# Fitting an antibody to the polar loops of an SRCR domain

Exposed, polar loops are difficult to grip. Their charges and backbone groups are already satisfied by water, so a binder must replace the hydrogen bonds it displaces while finding what little nonpolar surface there is. An antibody Fv faced this problem on the scavenger receptor cysteine-rich (SRCR) domain of an SRCR superfamily protein from *Patiria pectinifera*.

Target sequence: IRLALDDSSSNLPKGRVEIVYNGVWGRICGTDWDLNDANVLCRQLYNSTAESVHSFKNGSGPILLSNFKCTGSESNIFDCTHNPWGDYTCDDADAAVVCR

Starting design: VH: DVQLQESGPSLVKPSQTLSLTCSVTGDSVSSRYWSWIRKFPGNRLEYMGFVDREGDTDYNPSLKSRISITRDTSKNQYYLDLNSVTTEDTATYYCANRQGLYWGQGTLVTVSA VL: DIVLTQSPATLSVTPGNSVSLSCRASQSVRIDLHWYQQKSHESPRLLIKYAIMSLSGIPSRFSGSGSGTDFTLSINSVETEDFGMYFCQQDKSDNRTFGGGTKLEIK

Predicted structure:
Amino acid sequence: IRLALDDSSSNLPKGRVEIVYNGVWGRICGTDWDLNDANVLCRQLYNSTAESVHSFKNGSGPILLSNFKCTGSESNIFDCTHNPWGDYTCDDADAAVVCR
Amino acid sequence: DVQLQESGPSLVKPSQTLSLTCSVTGDSVSSRYWSWIRKFPGNRLEYMGFVDREGDTDYNPSLKSRISITRDTSKNQYYLDLNSVTTEDTATYYCANRQGLYWGQGTLVTVSA
Amino acid sequence: DIVLTQSPATLSVTPGNSVSLSCRASQSVRIDLHWYQQKSHESPRLLIKYAIMSLSGIPSRFSGSGSGTDFTLSINSVETEDFGMYFCQQDKSDNRTFGGGTKLEIK
């Protein structure tokens, strides 16, 4: 899992969440993506907290996961409840985050 | 169960504004990204633009000076306005969701004097 | 703009034979390449997304391959219902573009 960092001149790590499954990089649907989810990810990637949840449009690659339900205390984002790995339709912005 | 249907005039004179309506059933117009695509004589398809869930738009740069895509959530419809048309705008116009999973049946619009 | 070039423009085939349709991009679109079918008097139908991923309900005789700039739609054992136009479409850039299409017709 990684952030596809926005190449705008931000002083904080900011980007779309990208994941890989079976060699294919993809996205997470931003519906129901919230600050608890973002905090877990920022802690995992940068040992920090989320400054904010963000939205990006026009992402690349398929939607591989959806419906994350983190409590905020998990040490790994994949320990959170989420829908199975799959091929999802997402008519919303992509899951994204700004990490401190 | 999402269905889209285009409506509007089939004939428009040059220099006028082409205005079309897409009626959405089976879902809310505010819950998806919605687009307009057109097919010219000779089977060339052109993406025109979309409106997102917040009502913001993204247009094909070649059309951006003439195009407007809007929506009315109370009527569950979204709209295409194309200003200053010429005969080169004659095409079949389709509404579709952004992913291309749901399409209207298309409406032929002819631009002629 | 990213230009998509489809070849051949027309492909005549006897039902039961297999065909391959080509789509070439003017610059890399990675895997953001999708395939549509459009039969006469019908709306476009999405067949393959992200180069290789078939939509639900698409017959298994349709498959996609490729990445970057060169993509192929394969139809194994063409059936009479398959005749029509086939378009590739990219959305790697915000300005989405379509290829010029390949007409698949009965020989």
């Amino acid at each position: 899992i990684r952030l596809a960092l926005d190449d705008s001149s931000s002083n904080l790590p900011k980007g779309r969440v990208e994941i890989v499954y079976n060699g294919v990089w993809g996205r997470i649907c931003g519906t129901d993506w919230d600050l608890n989810d973002a905090n877990v990810l920022c802690r995992q990637l940068y040992n920090s907290t989320a400054e904010s949840v963000h939205s990006f449009k026009n992402g690349s690659g398929p939607i591989l996961l959806s419906n994350f339900k983190c409590t905020g205390s998990e040490s790994n984002i994949f320990d959170c409840t989420h829908n199975p790995w799959g091929d999802y339709t997402c008519d919303d912005a992509d899951a994204a985050v700004v990490c401190r | 169960d999402v269905q889209l249907q285009e409506s509007g005039p089939s004939l428009v004179k040059p220099s006028q504004t082409l205005s079309l309506t897409c009626s959405v059933t089976g879902d809310s117009v505010s819950s998806r990204y919605w687009s307009w695509i057109r097919k010219f004589p000779g089977n060339r398809l052109e993406y025109m633009g979309f409106v997102d869930r917040e009502g913001d738009t993204d247009y094909n740069p070649s059309l951006k000076s003439r195009i407007s895509i809007t929506r009315d959530t109370s009527k569950n419809q979204y709209y295409l306005d194309l200003n200053s048309v010429t005969t080169e705008d004659t095409a079949t116009y389709y509404c579709a969701n952004r992913q291309g999973l749901y399409w209207g049946q298309g409406t032929l619009v002819t631009v002629s004097a | 703009d990213i230009v998509l070039t489809q070849s051949p423009a027309t492909l005549s085939v006897t039902p039961g034979n297999s065909v391959s349709l080509s789509c070439r991009a003017s610059q890399s679109v990675r895997i953001d390449l999708h395939w549509y079918q459009q039969k006469s008097h019908e709306s476009p139908r999405l067949l393959i997304k992200y180069a290789i991923m078939s939509l639900s309900g698409i017959p298994s005789r349709f498959s996609g391959s490729g990445s970057g700039t060169d993509f192929t739609l394969s139809i194994n054992s063409v059936e009479t219902e398959d005749f029509g136009m086939y378009f590739c479409q990219q959305d790697k850039s915000d300005n989405r573009t379509f290829g010029g299409g390949t007409k698949l017709e009965i020989k």

Residues are numbered sequentially along each chain, without an antibody numbering scheme, and binder residues are labelled VH or VL. The target offered two main loop segments, one running from Lys57 to Pro62 and an acidic one carrying Asp87, Asp91 and Asp92. Every structure and binding outcome described here was computed rather than measured.

## 1. VH R32T and VL Y50F

VH Arg32 formed a salt bridge with target Asp91, while VL Tyr50 lay against target Gly61 and Pro62 and hydrogen-bonded to target Arg27 and the Gly61 backbone. Replacing both was predicted to destabilize the complex, so the starting design remained the current lead. No reliable pose emerged. Losing either the charge or the tyrosine hydroxyl could have been responsible.

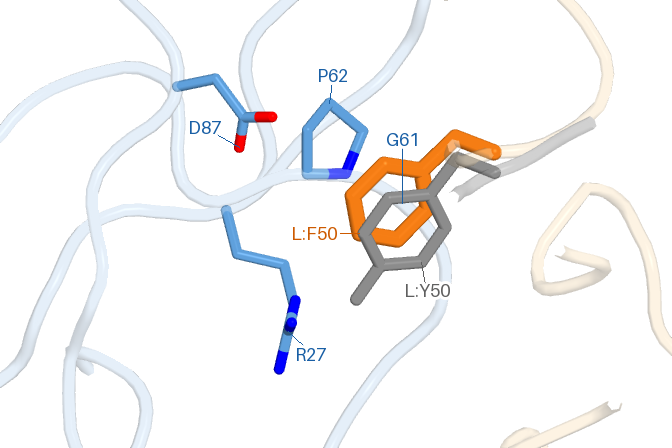
VL Y50F, with the old side chain in gray, the new one in orange, and target Arg27, Gly61, Pro62 and Asp87 in blue. The close-ups each come from a single predicted structure, whose polar contacts are dashed; the text follows the consensus of the predictions, so the two can differ.

## 2. VL K49H and VL I52F

The framework residue VL Lys49 made a salt bridge to target Asp87, and VL Ile52 had no consistent target contact. This candidate came out ahead in the prediction, and both substitutions were carried forward. VL His49 hydrogen-bonded to Asp87 and rested against it, while VL Phe52 grazed target Val24. Elsewhere, VH Gln99 gained packing against target Asp91, and VL Asp94 lost its hydrogen bond to target Asn58. Histidine may have helped by combining a polar contact with a flat packing surface, but neither substitution was tested alone.

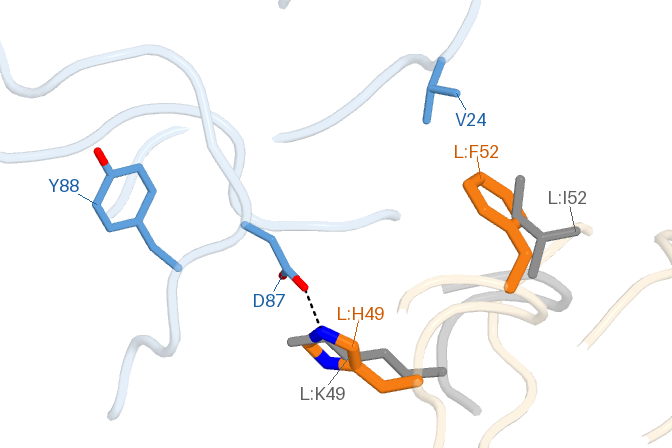
VL K49H and VL I52F with target Val24, Asp87 and Tyr88.

## 3. VH R32H and VL H49K

VH Arg32 paired with target Asp91, and VL His49 with target Asp87. The calculation strongly disfavored this candidate. VH His32 made a hydrogen bond in place of the salt bridge, and VL Lys49 recovered its ion pair. VH Arg98 gained a hydrogen bond to target Asn58, but VH Asn97 and Gln99 lost contacts with Asp91, as did VH Leu101 with target Thr89. A looser fit along the acidic loop may explain the result.

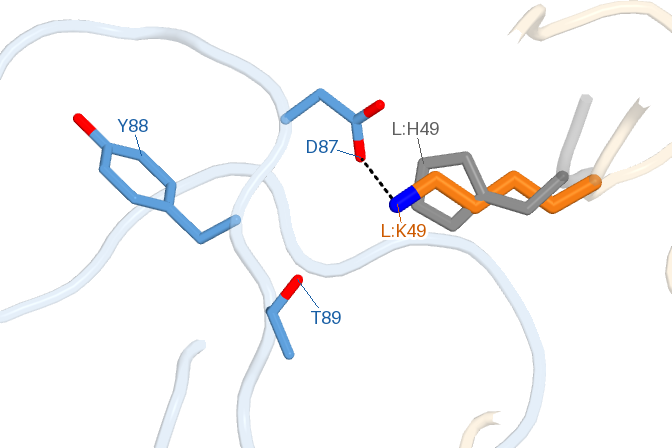
VL H49K with target Asp87, Tyr88 and Thr89.

## 4. VH R32N and VL H49M

The same partners of target Asp91 and Asp87 became asparagine and methionine. The predicted effect was strongly negative, and the binder could not be placed with confidence. Asparagine lacks arginine's charge and reach, and methionine's side chain cannot donate a hydrogen bond, so either aspartate may have been left poorly paired.

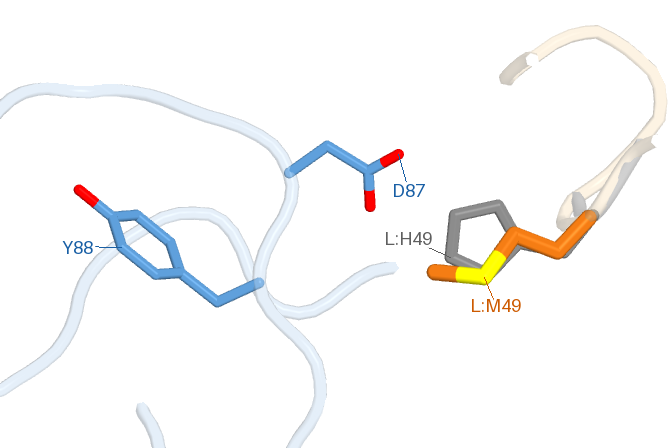
VL H49M, overlaid on the earlier design's pose, with target Asp87 and Tyr88.

## 5. VH S31H and VH N97R

VH Ser31 only brushed target Asp91, whereas VH Asn97 hydrogen-bonded to it. This candidate came out far behind in the prediction, with no dependable pose. Arginine beside an aspartate looks attractive on charge alone, but two larger side chains may have crowded a residue that was already well surrounded.

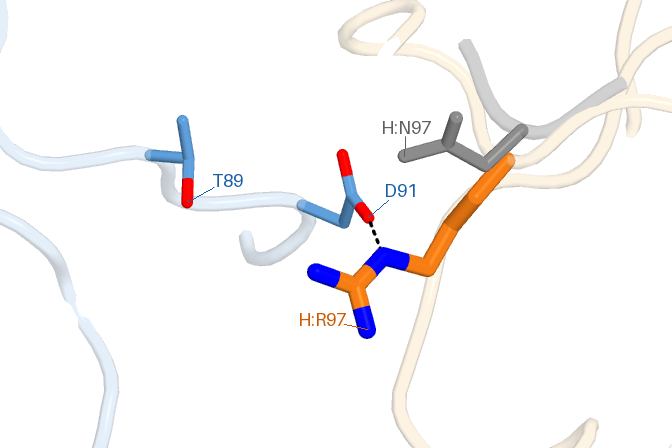
VH N97R with target Thr89 and Asp91.

## 6. VH D58H and VL D32E

VH Asp58 lightly touched target Asn58, while VL Asp32 hydrogen-bonded to target Ser60 and the Gly61 backbone. The substitutions were predicted to destabilize the complex greatly, and its geometry was left uncertain. Glutamate preserves the charge, but its extra methylene could have pushed the carboxylate past those partners. The histidine may also have contributed.

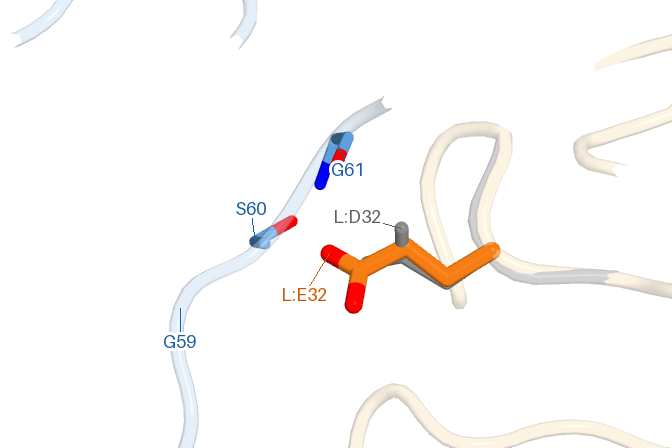
VL D32E, overlaid on the earlier design's pose, with target Gly59, Ser60 and Gly61.

## 7. VH R32L and VL D94N

VH Arg32 held its salt bridge to target Asp91, and VL Asp94 now only skimmed target Asn58. The pair was heavily disfavored by the calculation and gave no trustworthy pose. Leucine offers a carboxylate neither charge nor a side-chain hydrogen bond, a plausible cost that could not be separated from the VL change.

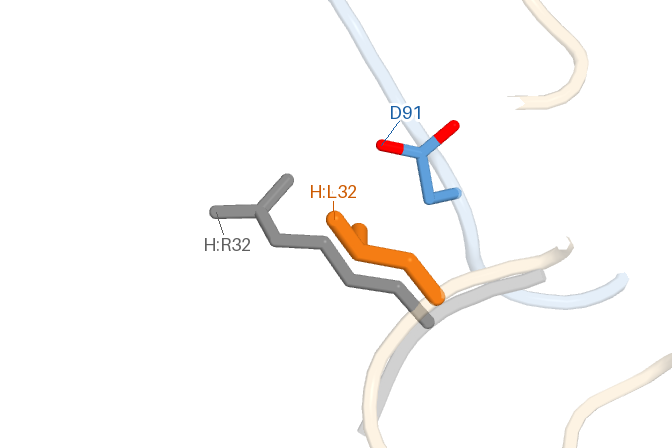
VH R32L with target Asp91.

## 8. VH Q99L

VH Gln99, in CDR-H3, hydrogen-bonded to the backbone of target Cys90 and lay against Cys90 and Asp91. The predicted effect of leucine was positive, and this candidate became the current lead. VH Leu99 packed across target Thr89, Cys90 and Asp91, while VH Arg98 picked up a hydrogen bond to the Cys90 backbone. Leucine probably covered more of the loop's nonpolar atoms while its neighbor met the backbone's polar needs.

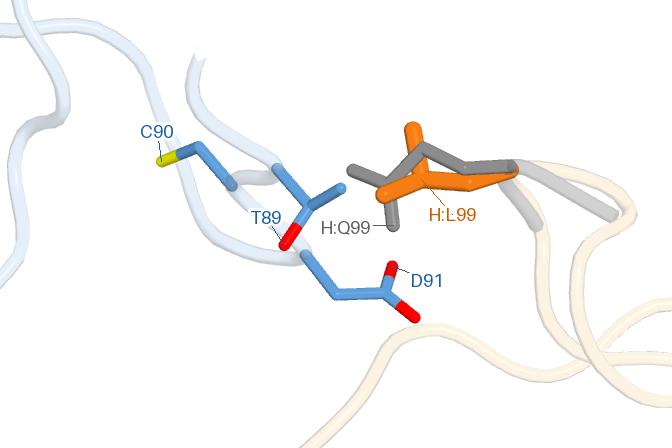
VH Q99L with target Thr89, Cys90 and Asp91.

## 9. VL R30K

In the current lead, VL Arg30 made only glancing contact with target Ser60. Lysine came out far behind in the prediction. It kept both the positive charge and the faint touch on Ser60, so the contacts did not explain the loss.

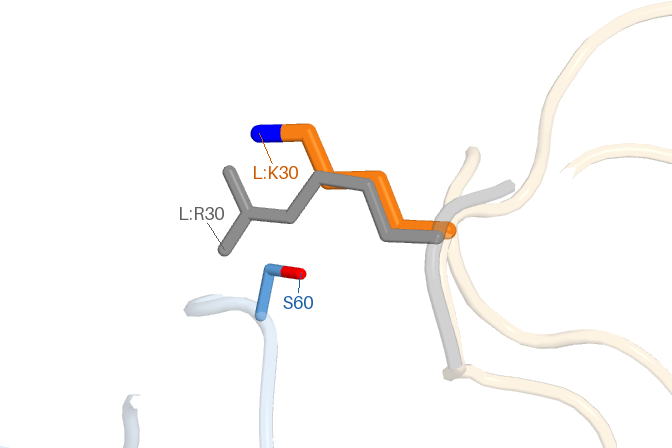
VL R30K with target Ser60.

## 10. VH L101I and VL R30K

VH Leu101 rested on target Thr89, and VL Arg30 grazed target Ser60. Together, the substitutions had a strongly negative predicted effect. VH Ile101 still packed against Thr89, while VL Lys30 had no persistent target contact. Because VL R30K alone had been strongly disfavored, this result said little about isoleucine.

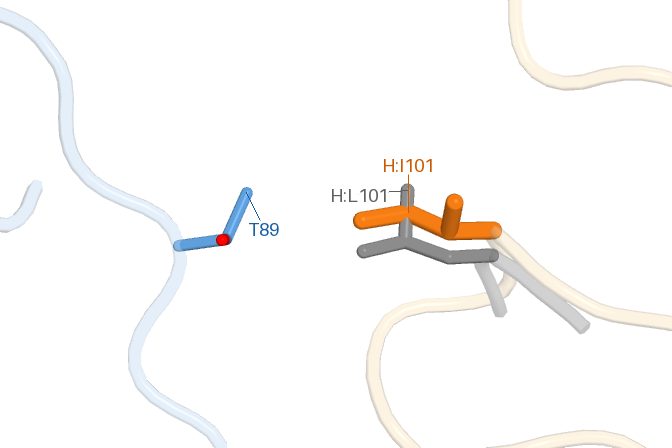
VH L101I with target Thr89.

## 11. VH Y33V and VL R96I

VH Tyr33 packed against target Asp91 and Asp92, hydrogen-bonded to Asp91 through its own backbone, and bonded to the backbone of target Ala93. VL Arg96 just reached target Asn58. The calculation strongly disfavored the candidate and did not settle on a pose. Valine probably could not span the surface that tyrosine covered, though removing the arginine may also have mattered.

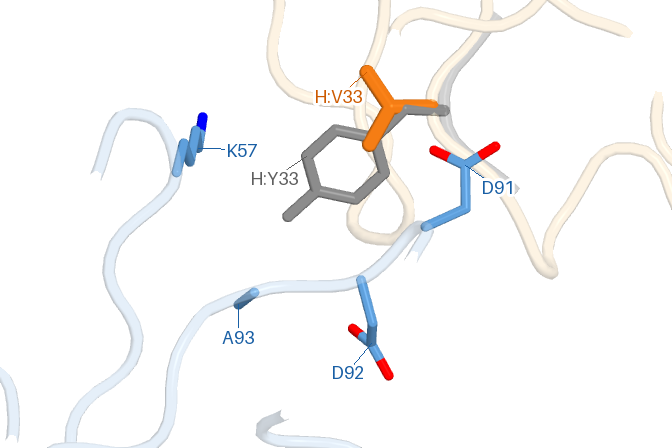
VH Y33V, overlaid on the earlier design's pose, with target Lys57, Asp91, Asp92 and Ala93.

## 12. VH Y33F and VL H49Y

VH Tyr33 lay along target Asp91 to Ala93, and VL His49 hydrogen-bonded to target Asp87. These aromatic exchanges were predicted to destabilize the complex severely, and no new contacts could be assigned reliably. Phenylalanine lacks the hydroxyl that likely reached the Ala93 backbone, while tyrosine may have been too long for the space beside Asp87.

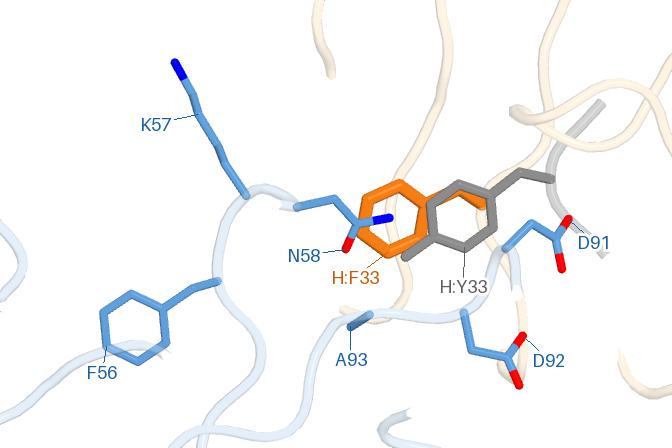
VH Y33F with target Phe56, Lys57, Asn58, Asp91, Asp92 and Ala93.

## 13. VH R53L and VL H49K

VH Arg53 formed a salt bridge with target Asp92, while VL His49 engaged target Asp87. The candidate came out far behind the current lead in the prediction, without a convincing pose. Leucine may have left Asp92 without a countercharge, but the return to VL Lys49 could share the blame.

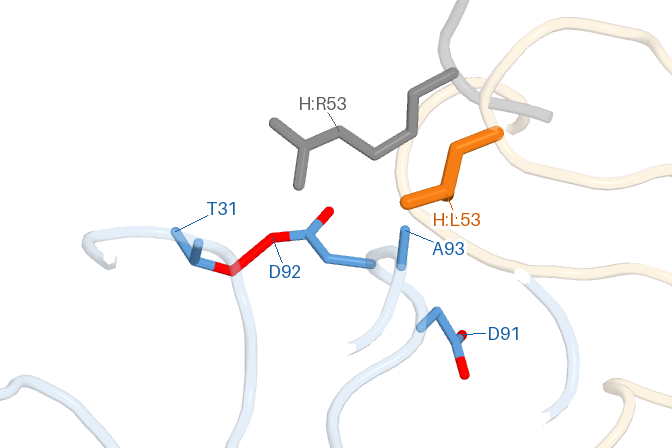
VH R53L with target Thr31, Asp91, Asp92 and Ala93.

## 14. VH D58E and VL D91T

VH Asp58 by now hydrogen-bonded to target Asn58, and VL Asp91 had no stable target contact. The calculation favored this candidate, which became the current lead. VH Glu58 kept the hydrogen bond, and VL Thr91 likewise found no steady partner on the target, so the contacts offered no clear explanation. Glutamate's reach may have eased the bond's geometry, or removing a negative charge may have suited the acidic target.

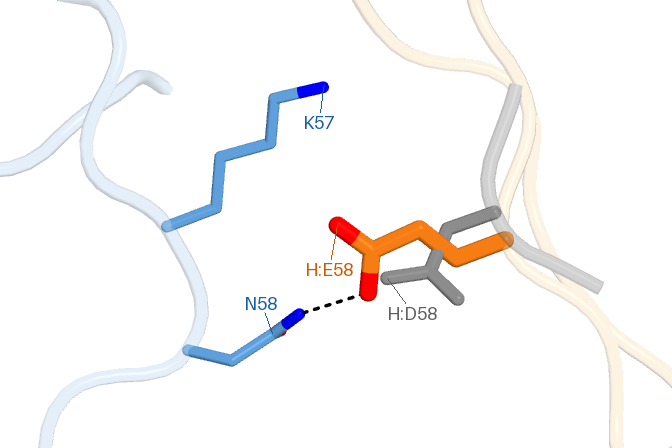
VH D58E with target Lys57 and Asn58.

## 15. VL D32Y and VL H49F

VL Asp32 hydrogen-bonded to target Ser60 and the Gly61 backbone, and VL His49 to target Asp87. The predicted effect was strongly negative, and the binder's placement was uncertain. Tyrosine may have been too bulky for the serine-glycine loop, and phenylalanine could not have reproduced histidine's hydrogen bond.

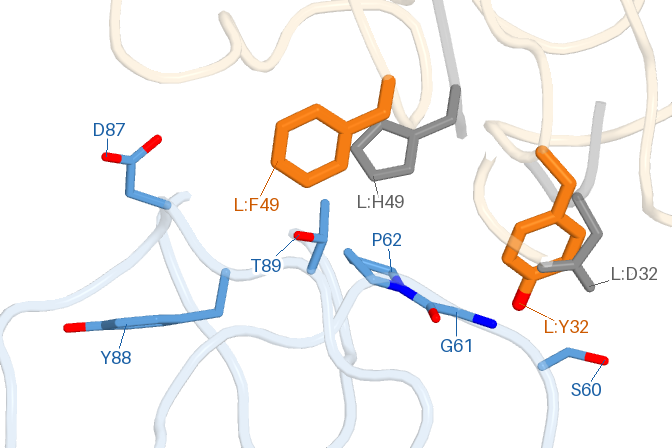
VL D32Y and VL H49F with target Ser60, Gly61, Pro62, Asp87, Tyr88 and Thr89.

## The resulting design

Candidate 14 was the best overall and came out far ahead of the starting design in the prediction, with a confidently modelled interface. It carried VH D58E and Q99L together with VL K49H, I52F and D91T.

Final design: VH: DVQLQESGPSLVKPSQTLSLTCSVTGDSVSSRYWSWIRKFPGNRLEYMGFVDREGDTEYNPSLKSRISITRDTSKNQYYLDLNSVTTEDTATYYCANRLGLYWGQGTLVTVSA VL: DIVLTQSPATLSVTPGNSVSLSCRASQSVRIDLHWYQQKSHESPRLLIHYAFMSLSGIPSRFSGSGSGTDFTLSINSVETEDFGMYFCQQTKSDNRTFGGGTKLEIK

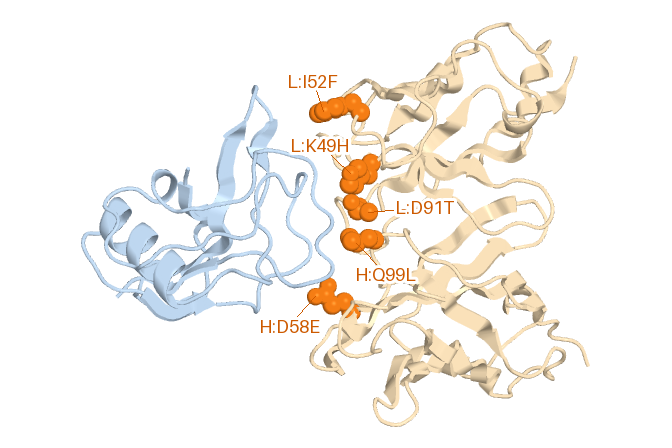
The whole final complex, with the target in pale blue, the binder in pale orange, and side chains that differ from the start as orange spheres.

## What this target wants from a binder

The predictions favored surrounding the target's aspartates with well-fitted polar partners. VH Arg32, Tyr33 and Asn97 met target Asp91, although Arg32 ended up packing against it without a salt bridge. VH Arg53 supplied a countercharge for target Asp92, and VL His49 a compact hydrogen-bonding ring for target Asp87. Between these charges, aliphatic packing was favored, with VH Leu99 and Leu101 covering target Thr89. Leu99 was the only gain traced to a single substitution.

On the other loop, the favored design used carboxylates: VH Asp52 for target Lys57, VH Glu58 for target Asn58, and the short VL Asp32 for target Ser60 and Gly61. VL Arg30 and Arg96 added hydrogen bonds to Ser60 and Asn58, respectively, while VL Tyr50 covered target Gly61 and Pro62 and bonded to target Arg27.

The predictions argued against stripping charges or hydroxyls from these contacts, or enlarging VH Asn97 and VL Asp32, though that evidence came from paired substitutions. They also favored keeping arginine at VL position 30, where even the conservative change to lysine carried a large predicted cost.